# Designing a nanobody against a NifU domain protein

The target was the NIF system FeS cluster assembly NifU C-terminal domain-containing protein from unclassified Chloroflexota.

Target sequence: MEDRVEKIIDKVRPAFGVNIVELVTIRDGVVEVRVIPSACAAGISQETVLLLLEEQIKEEMPEIKEVVAVEA

Starting nanobody, numbered sequentially along the chain: QVQLQESGGGSVQAGGSLRLSCVASGSLSSLAMVDWYRQAPGKQRELVAGIFRSGRIFYGDFVKGRFTISRDNAKNTVYLQMDSLKPEDTAVYYCAALRIEGDEPGEMYWGHGTQVTVSS

In silico complex, binder last:
């Protein structure tokens, strides 16, 4: 499960700008990630990064309920 | 491999409206997401709006209900309707798309941009 999520993160990474996204854990259908903003981020909010991840993850893994950020 | 062509930019007075179009060279269904970005002189490029393949829509915080993104899959076109325009909306607006195929890393494609000028 974590391996599939890591691959999906890599697929959408070009759209994050320079934000860094790290998988923390998957628990009860919830994917927890850390979003580390960069000073050079192109106006892409953490909320947008999470939406982008959630859309692609749910498309490939319908069992996932949501994607949330945890403390950086 | 994906070409994006913007149109619909121009000059308008404050309070006016413009509709931007982005035509993709292939089917929109092959694109995970299509976005609009903008960049004003001396500022960083910023996200305006986006639409996912699923049809789910999102907006940048500054939009505050003034802009509406939509798409027409039959025409491979994504639209940005911009209402209640302000001088601070003056920028070059870019269409961008994320293409995802199978297990390969995604690729971002960008259009050349269309100028929007709003005068007071």

All structures and outcomes described here were predicted by computation, and none was verified by experiment.

## Trial 1: Leu98→Asp

Leu98, in the binder's CDR3, rested against the target's Val12 and was mutated to aspartate. The variant was predicted to bind far less avidly than the starting design, which remained the incumbent.

No reliable binding arrangement emerged. A plausible cause was the cost of pulling a charged group out of water and placing it beside a nonpolar side chain.

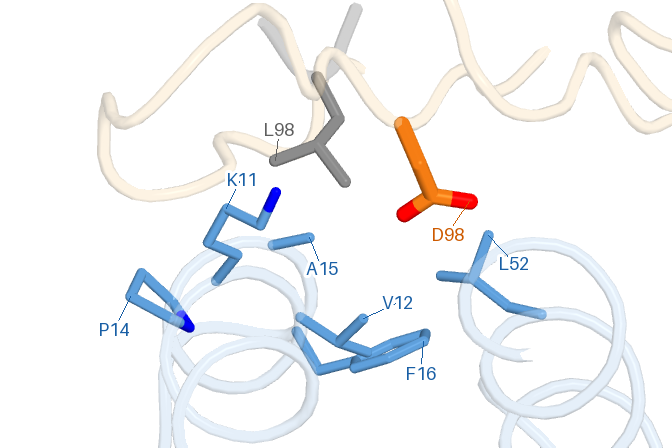
Leu98→Asp with target Val12, Pro14 and Ala15; close-ups show the old side chain in gray, the new in orange and target residues in blue. Here and below, any dashes link polar atoms that lie close in one sampled model; a bond that most other predictions lack is treated as absent in the text.

## Trial 2: Leu98→Phe

The same binder leucine, touching target Val12, was changed to phenylalanine. The change seemed to do little to predicted binding and was not kept.

The ring reached target Pro14 and Ala15 as well as Val12. However, binder Met108 lost contact with Pro14, and binder Asp103 lost its salt bridge to target Lys11, so gains and losses may have cancelled.

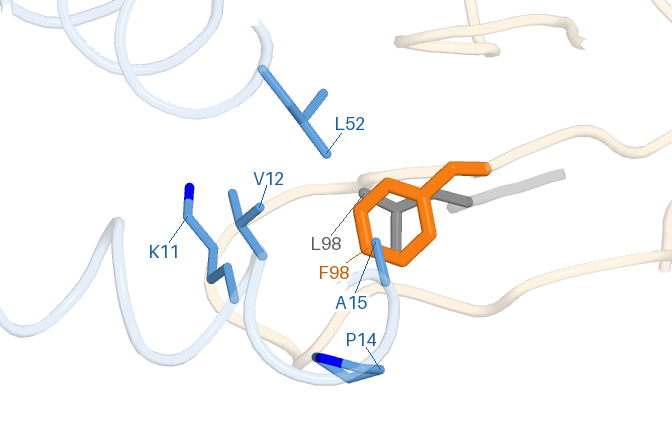
Leu98→Phe with target Lys11, Val12, Pro14 and Ala15.

## Trial 3: Glu107→Ile

CDR3 residue Glu107, which only grazed target Pro14, became isoleucine. With this mutation, the binder was expected to bind much as before, and the incumbent stood.

Isoleucine made equally little contact with Pro14. The position probably lay too far toward the edge for a nonpolar side chain to matter.

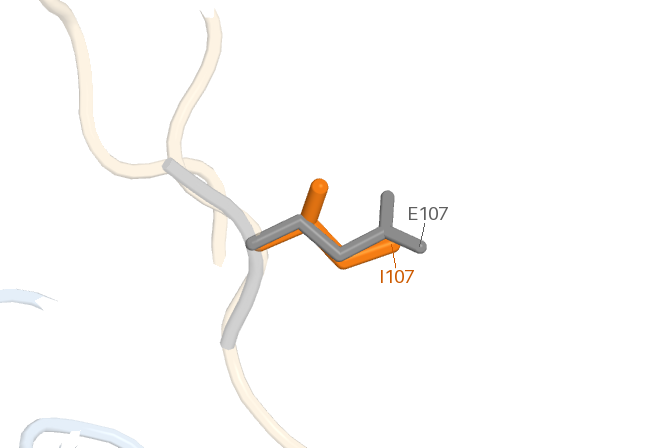
Glu107→Ile, with no target residue near enough to draw.

## Trial 4: Phe58→Trp

In CDR2, Phe58 lay against target Thr48 and Leu51 and was enlarged to tryptophan. Interaction with the target was predicted to be disfavoured, so phenylalanine stayed.

Tryptophan touched the same residues, and the contacts alone did not explain the decline. Its larger ring system may have fitted this helical surface less comfortably.

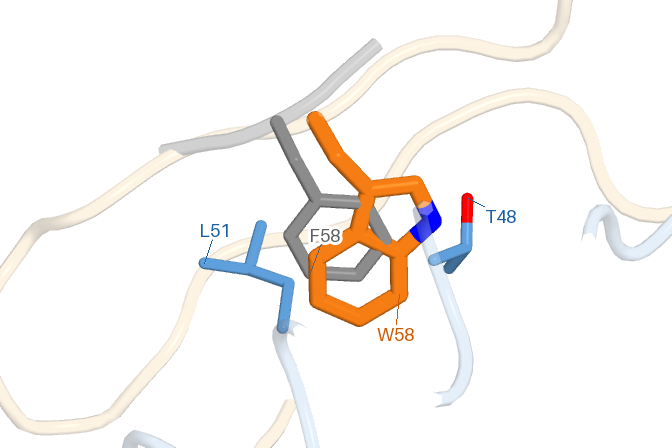
Phe58→Trp with target Thr48 and Leu51.

## Trial 5: Gly106→Ala

Gly106 in CDR3, whose backbone hydrogen-bonded to that of target Lys11, was replaced by alanine. The variant was predicted to bind about as well as the incumbent and was set aside.

The backbone bond survived. Binder Leu98 traded target Val12 for Ala15 and Leu52, while binder Asp103 and Met108 lost their respective contacts with target Lys11 and Pro14. A methyl group was apparently tolerated through local rearrangement.

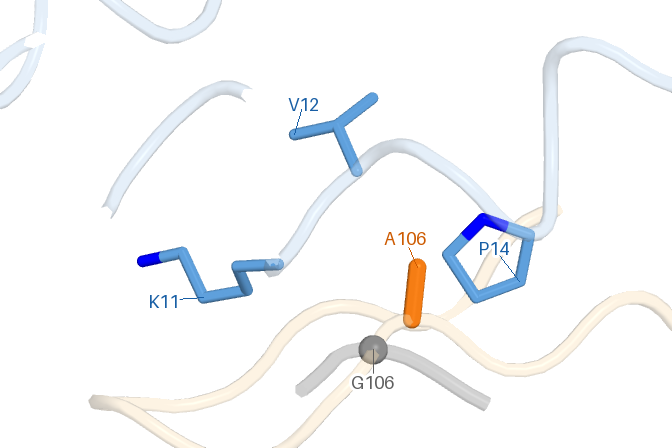
Gly106→Ala with target Lys11, Val12 and Pro14.

## Trial 6: Ala32→Phe

Ala32 in CDR1 scarcely reached target Gln56 and was mutated to phenylalanine. The change seemed to help predicted binding, and the variant became the incumbent.

The ring settled against target Glu55 and Gln56, and the binder's framework Leu47 gained a backbone hydrogen bond with target Gly43. Even polar side chains have methylene groups that a ring can lie on, so phenylalanine probably filled space that alanine had left empty.

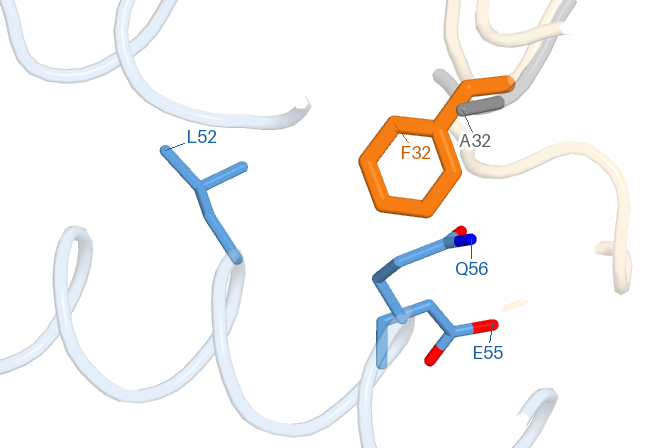
Ala32→Phe with target Leu52, Glu55 and Gln56.

## Trial 7: Leu98→Trp

Binder Leu98, now touching target Val12 and Pro14, was changed to tryptophan. The binder was then expected to bind far less readily, and the mutation was dropped.

The complex could not be modelled with confidence. Since phenylalanine had been tolerated here, the bulkier indole may have exceeded the available room.

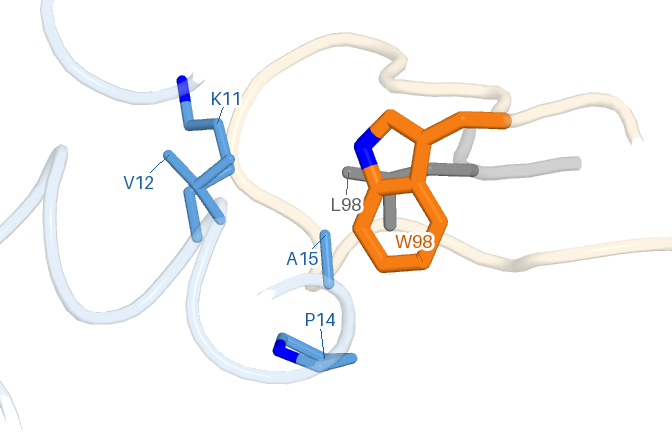
Leu98→Trp with target Lys11, Val12, Pro14 and Ala15.

## Trial 8: Phe52→Val

The binder's Phe52, in CDR2, covered target Leu51, Leu52 and Glu55 and was reduced to valine. Interaction with the target was predicted to be favoured, and Val52 joined Phe32 in the incumbent.

Valine kept contact with target Leu51 and Glu55 but gave up Leu52. Binder Phe32 now reached target Val12 and Leu52, and binder Met33 reached target Ala15. Removing one ring may have let its neighbours sit closer. This apparently outweighed the loss of binder Tyr37's contact with target Ile44, binder Leu47's bond to target Gly43, and binder Arg56's salt bridge to target Glu55.

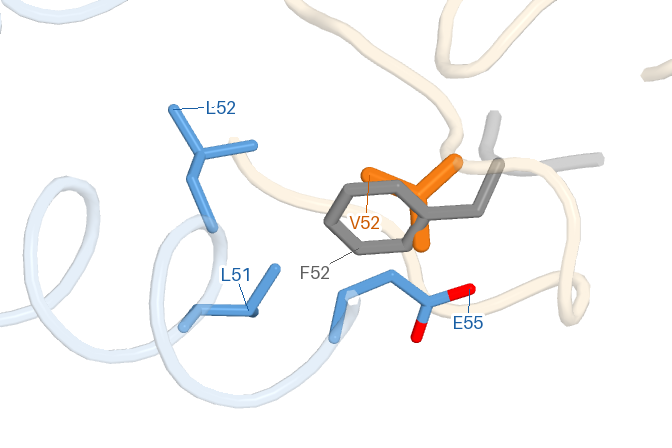
Phe52→Val with target Leu51, Leu52 and Glu55.

## Trial 9: Phe32→Val

Binder Phe32, by now in contact with target Val12, Leu52, Glu55 and Gln56, was mutated to valine. The variant was predicted to bind less avidly than the incumbent, which kept its phenylalanine.

Valine merely brushed Gln56, although binder Leu98 regained target Val12. Like alanine before it, valine seemed too short to span the gap to the target.

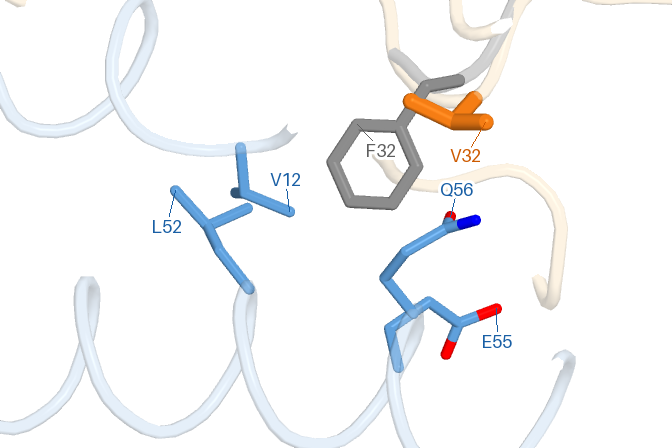
Phe32→Val with target Val12, Leu52, Glu55 and Gln56.

## Trial 10: Glu104→Asp

Glu104 in CDR3 made only glancing contact with target Lys11 and was shortened to aspartate. The change seemed to leave modelled binding about where it was, and was not carried forward.

Aspartate kept both the negative charge and the marginal contact, which probably explained why so little changed.

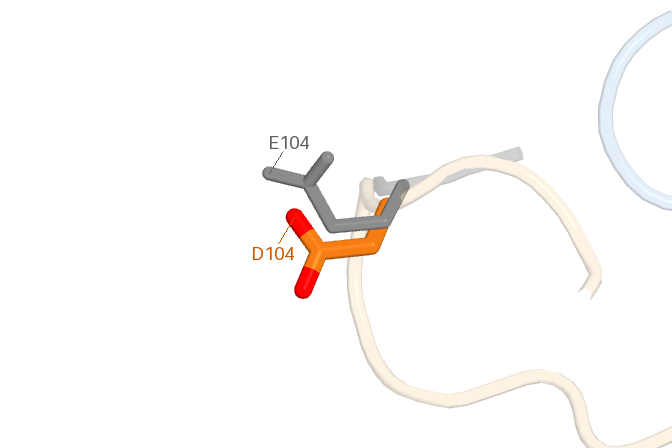
Glu104→Asp, with no target residue within drawing range.

## Trial 11: Leu98→Phe

In the incumbent carrying Phe32 and Val52, Leu98 leaned on target Pro14, and it was again replaced by phenylalanine. The binder was now predicted to bind more readily, and this variant became the incumbent.

The ring covered target Val12, Pro14 and Ala15, while binder Phe32 released Val12 and binder Met33 released Ala15. Unlike in trial 2, the salt bridge from binder Asp103 to target Lys11 survived, which may have let the broader packing pay off. The value of a mutation could thus depend on the sequence around it.

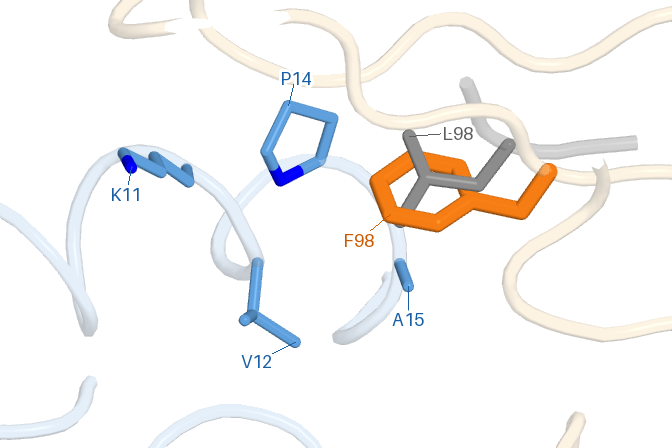
Leu98→Phe with target Lys11, Val12, Pro14 and Ala15.

## Trial 12: Phe98→Pro

Binder Phe98, lying across target Val12, Pro14 and Ala15, was changed to proline. Interaction was predicted to be strongly disfavoured, and the incumbent was retained.

The variant had no dependable placement on the target. Proline removed the aromatic surface and, by restricting the backbone and eliminating its amide hydrogen, may also have distorted CDR3.

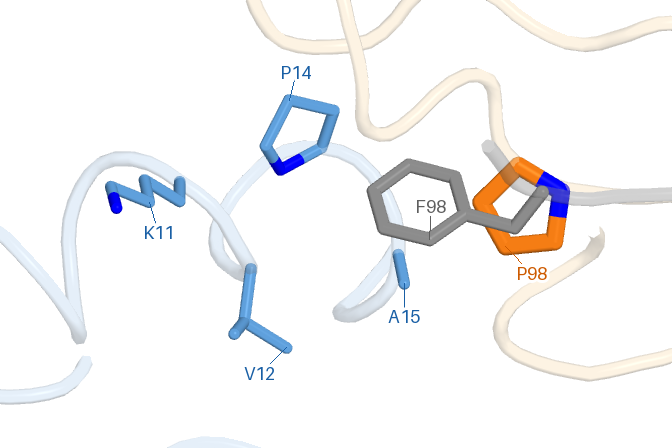
Phe98→Pro, laid onto the earlier design's pose, with target Lys11, Val12, Pro14 and Ala15.

## Trial 13: Glu107→Thr

Binder Glu107, which by this stage had no consistent contact with the target, became threonine. The variant was expected to bind about as well as the incumbent and was not adopted.

Threonine found no lasting partner either. Together with the isoleucine result, this suggested that the side chain here contributed little.

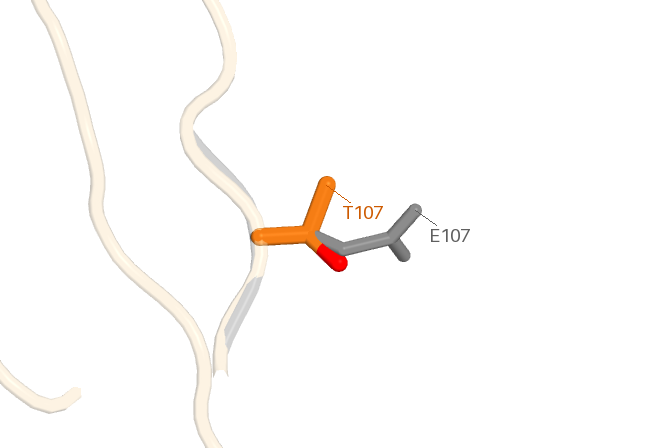
Glu107→Thr, with no target residue close enough to appear.

## Trial 14: Phe58→Leu

Binder Phe58, now resting on target Thr48, Leu51 and Leu52, was mutated to leucine. The change seemed to hurt predicted binding greatly and was discarded.

Leucine held Thr48 and Leu51 but missed Leu52. Binder Leu47 also lost its backbone bond with target Ala42 and its contact with target Ile44. As tryptophan had also fared worse, this site apparently suited the size and shape of a phenyl ring.

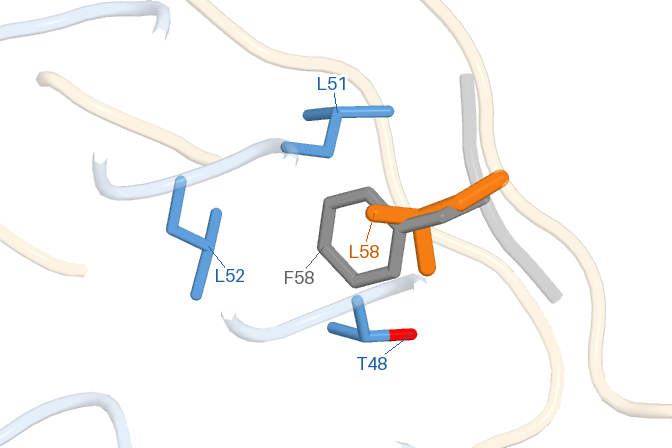
Phe58→Leu with target Thr48, Leu51 and Leu52.

## Trial 15: Gly106→Trp

Binder Gly106, still bonded backbone to backbone with target Lys11, was replaced by tryptophan. The resulting binder was predicted to bind far less readily, so glycine stayed.

Tryptophan preserved the bond and touched target Lys11, Val12, Phe16, Leu52 and Leu53, but the binder shifted. Its Tyr37 gained contacts with target Ile44 and Thr48, and its Arg56 regained the salt bridge to target Glu55. Meanwhile its Leu47 lost target Ala42 and Ile44, and its Val52 lost target Leu51. Unlike alanine, the bulky ring probably levered the binder into a poorer overall fit despite the added contacts.

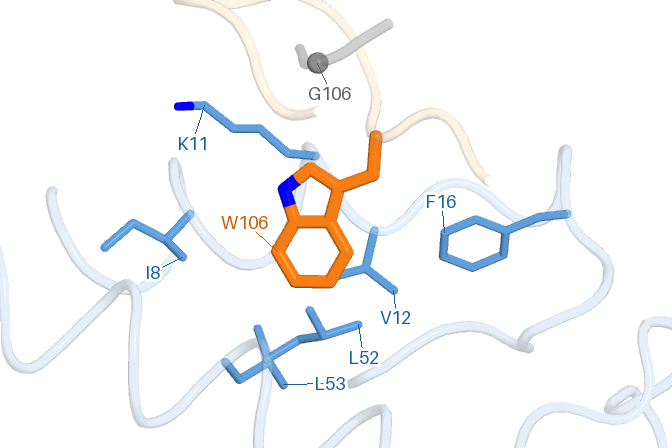
Gly106→Trp with target Lys11, Val12, Phe16, Leu52 and Leu53.

## Trial 16: Phe98→Asn

Binder Phe98, covering target Val12, Pro14 and Ala15, was mutated to asparagine. Interaction was computed to be heavily disfavoured, and the incumbent remained.

Asparagine only skimmed Pro14 and Ala15. Binder Phe32 and Ile100 picked up target Val12, and binder Met33 picked up Ala15, without making up the loss. Like aspartate, this small polar residue seemed poorly matched to a nonpolar patch.

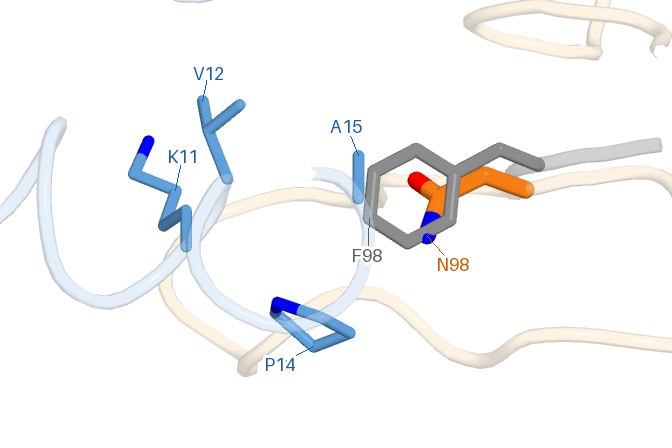
Phe98→Asn with target Lys11, Val12, Pro14 and Ala15.

## The resulting design

The best design combined Ala32→Phe, Phe52→Val and Leu98→Phe. It was predicted to bind far better than the starting nanobody, and its interface was modelled with confidence.

Final sequence: QVQLQESGGGSVQAGGSLRLSCVASGSLSSLFMVDWYRQAPGKQRELVAGIVRSGRIFYGDFVKGRFTISRDNAKNTVYLQMDSLKPEDTAVYYCAAFRIEGDEPGEMYWGHGTQVTVSS

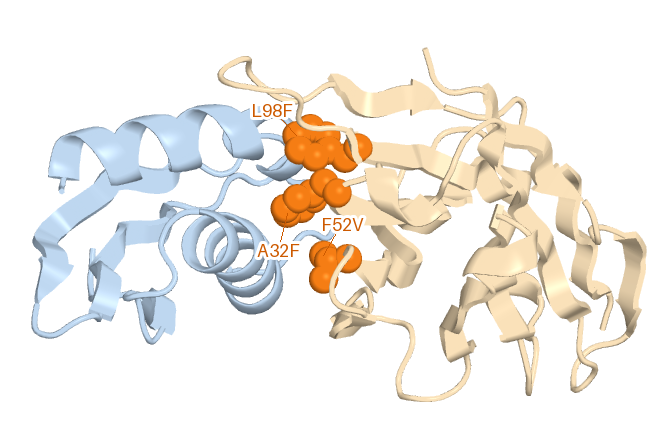
The whole final complex, with the target in pale blue, the binder in pale orange and the mutated side chains as orange spheres.

## What this target wants from a binder

The predictions favoured nonpolar side chains of the appropriate size against the target's helices. Binder Phe98 covered target Val12, Pro14 and Ala15; binder Phe32 reached target Leu52, Glu55 and Gln56; and binder Phe58 lay on target Thr48, Leu51 and Leu52. With Phe32 present, binder position 52 did better with valine than with another ring, and Phe98 showed its advantage only once both were in place.

The favoured design also kept polar contacts. Binder Arg53 and Arg56 formed salt bridges with target Glu59 and Glu54, respectively, and binder Ser54 hydrogen-bonded to target Glu55. Binder Asp103 and the backbones of Gly102 and Gly106 held target Lys11, while binder Leu47 met the target loop at Ala42 and Ile44. Of these binder residues, only Gly106 was varied, so the importance of the others was inferred from the structure.

The predictions argued against aspartate, asparagine, proline or tryptophan at binder position 98, short side chains at 32, and leucine or tryptophan at 58. They favoured keeping 106 small, and were indifferent to the substitutions tried at 104 and 107.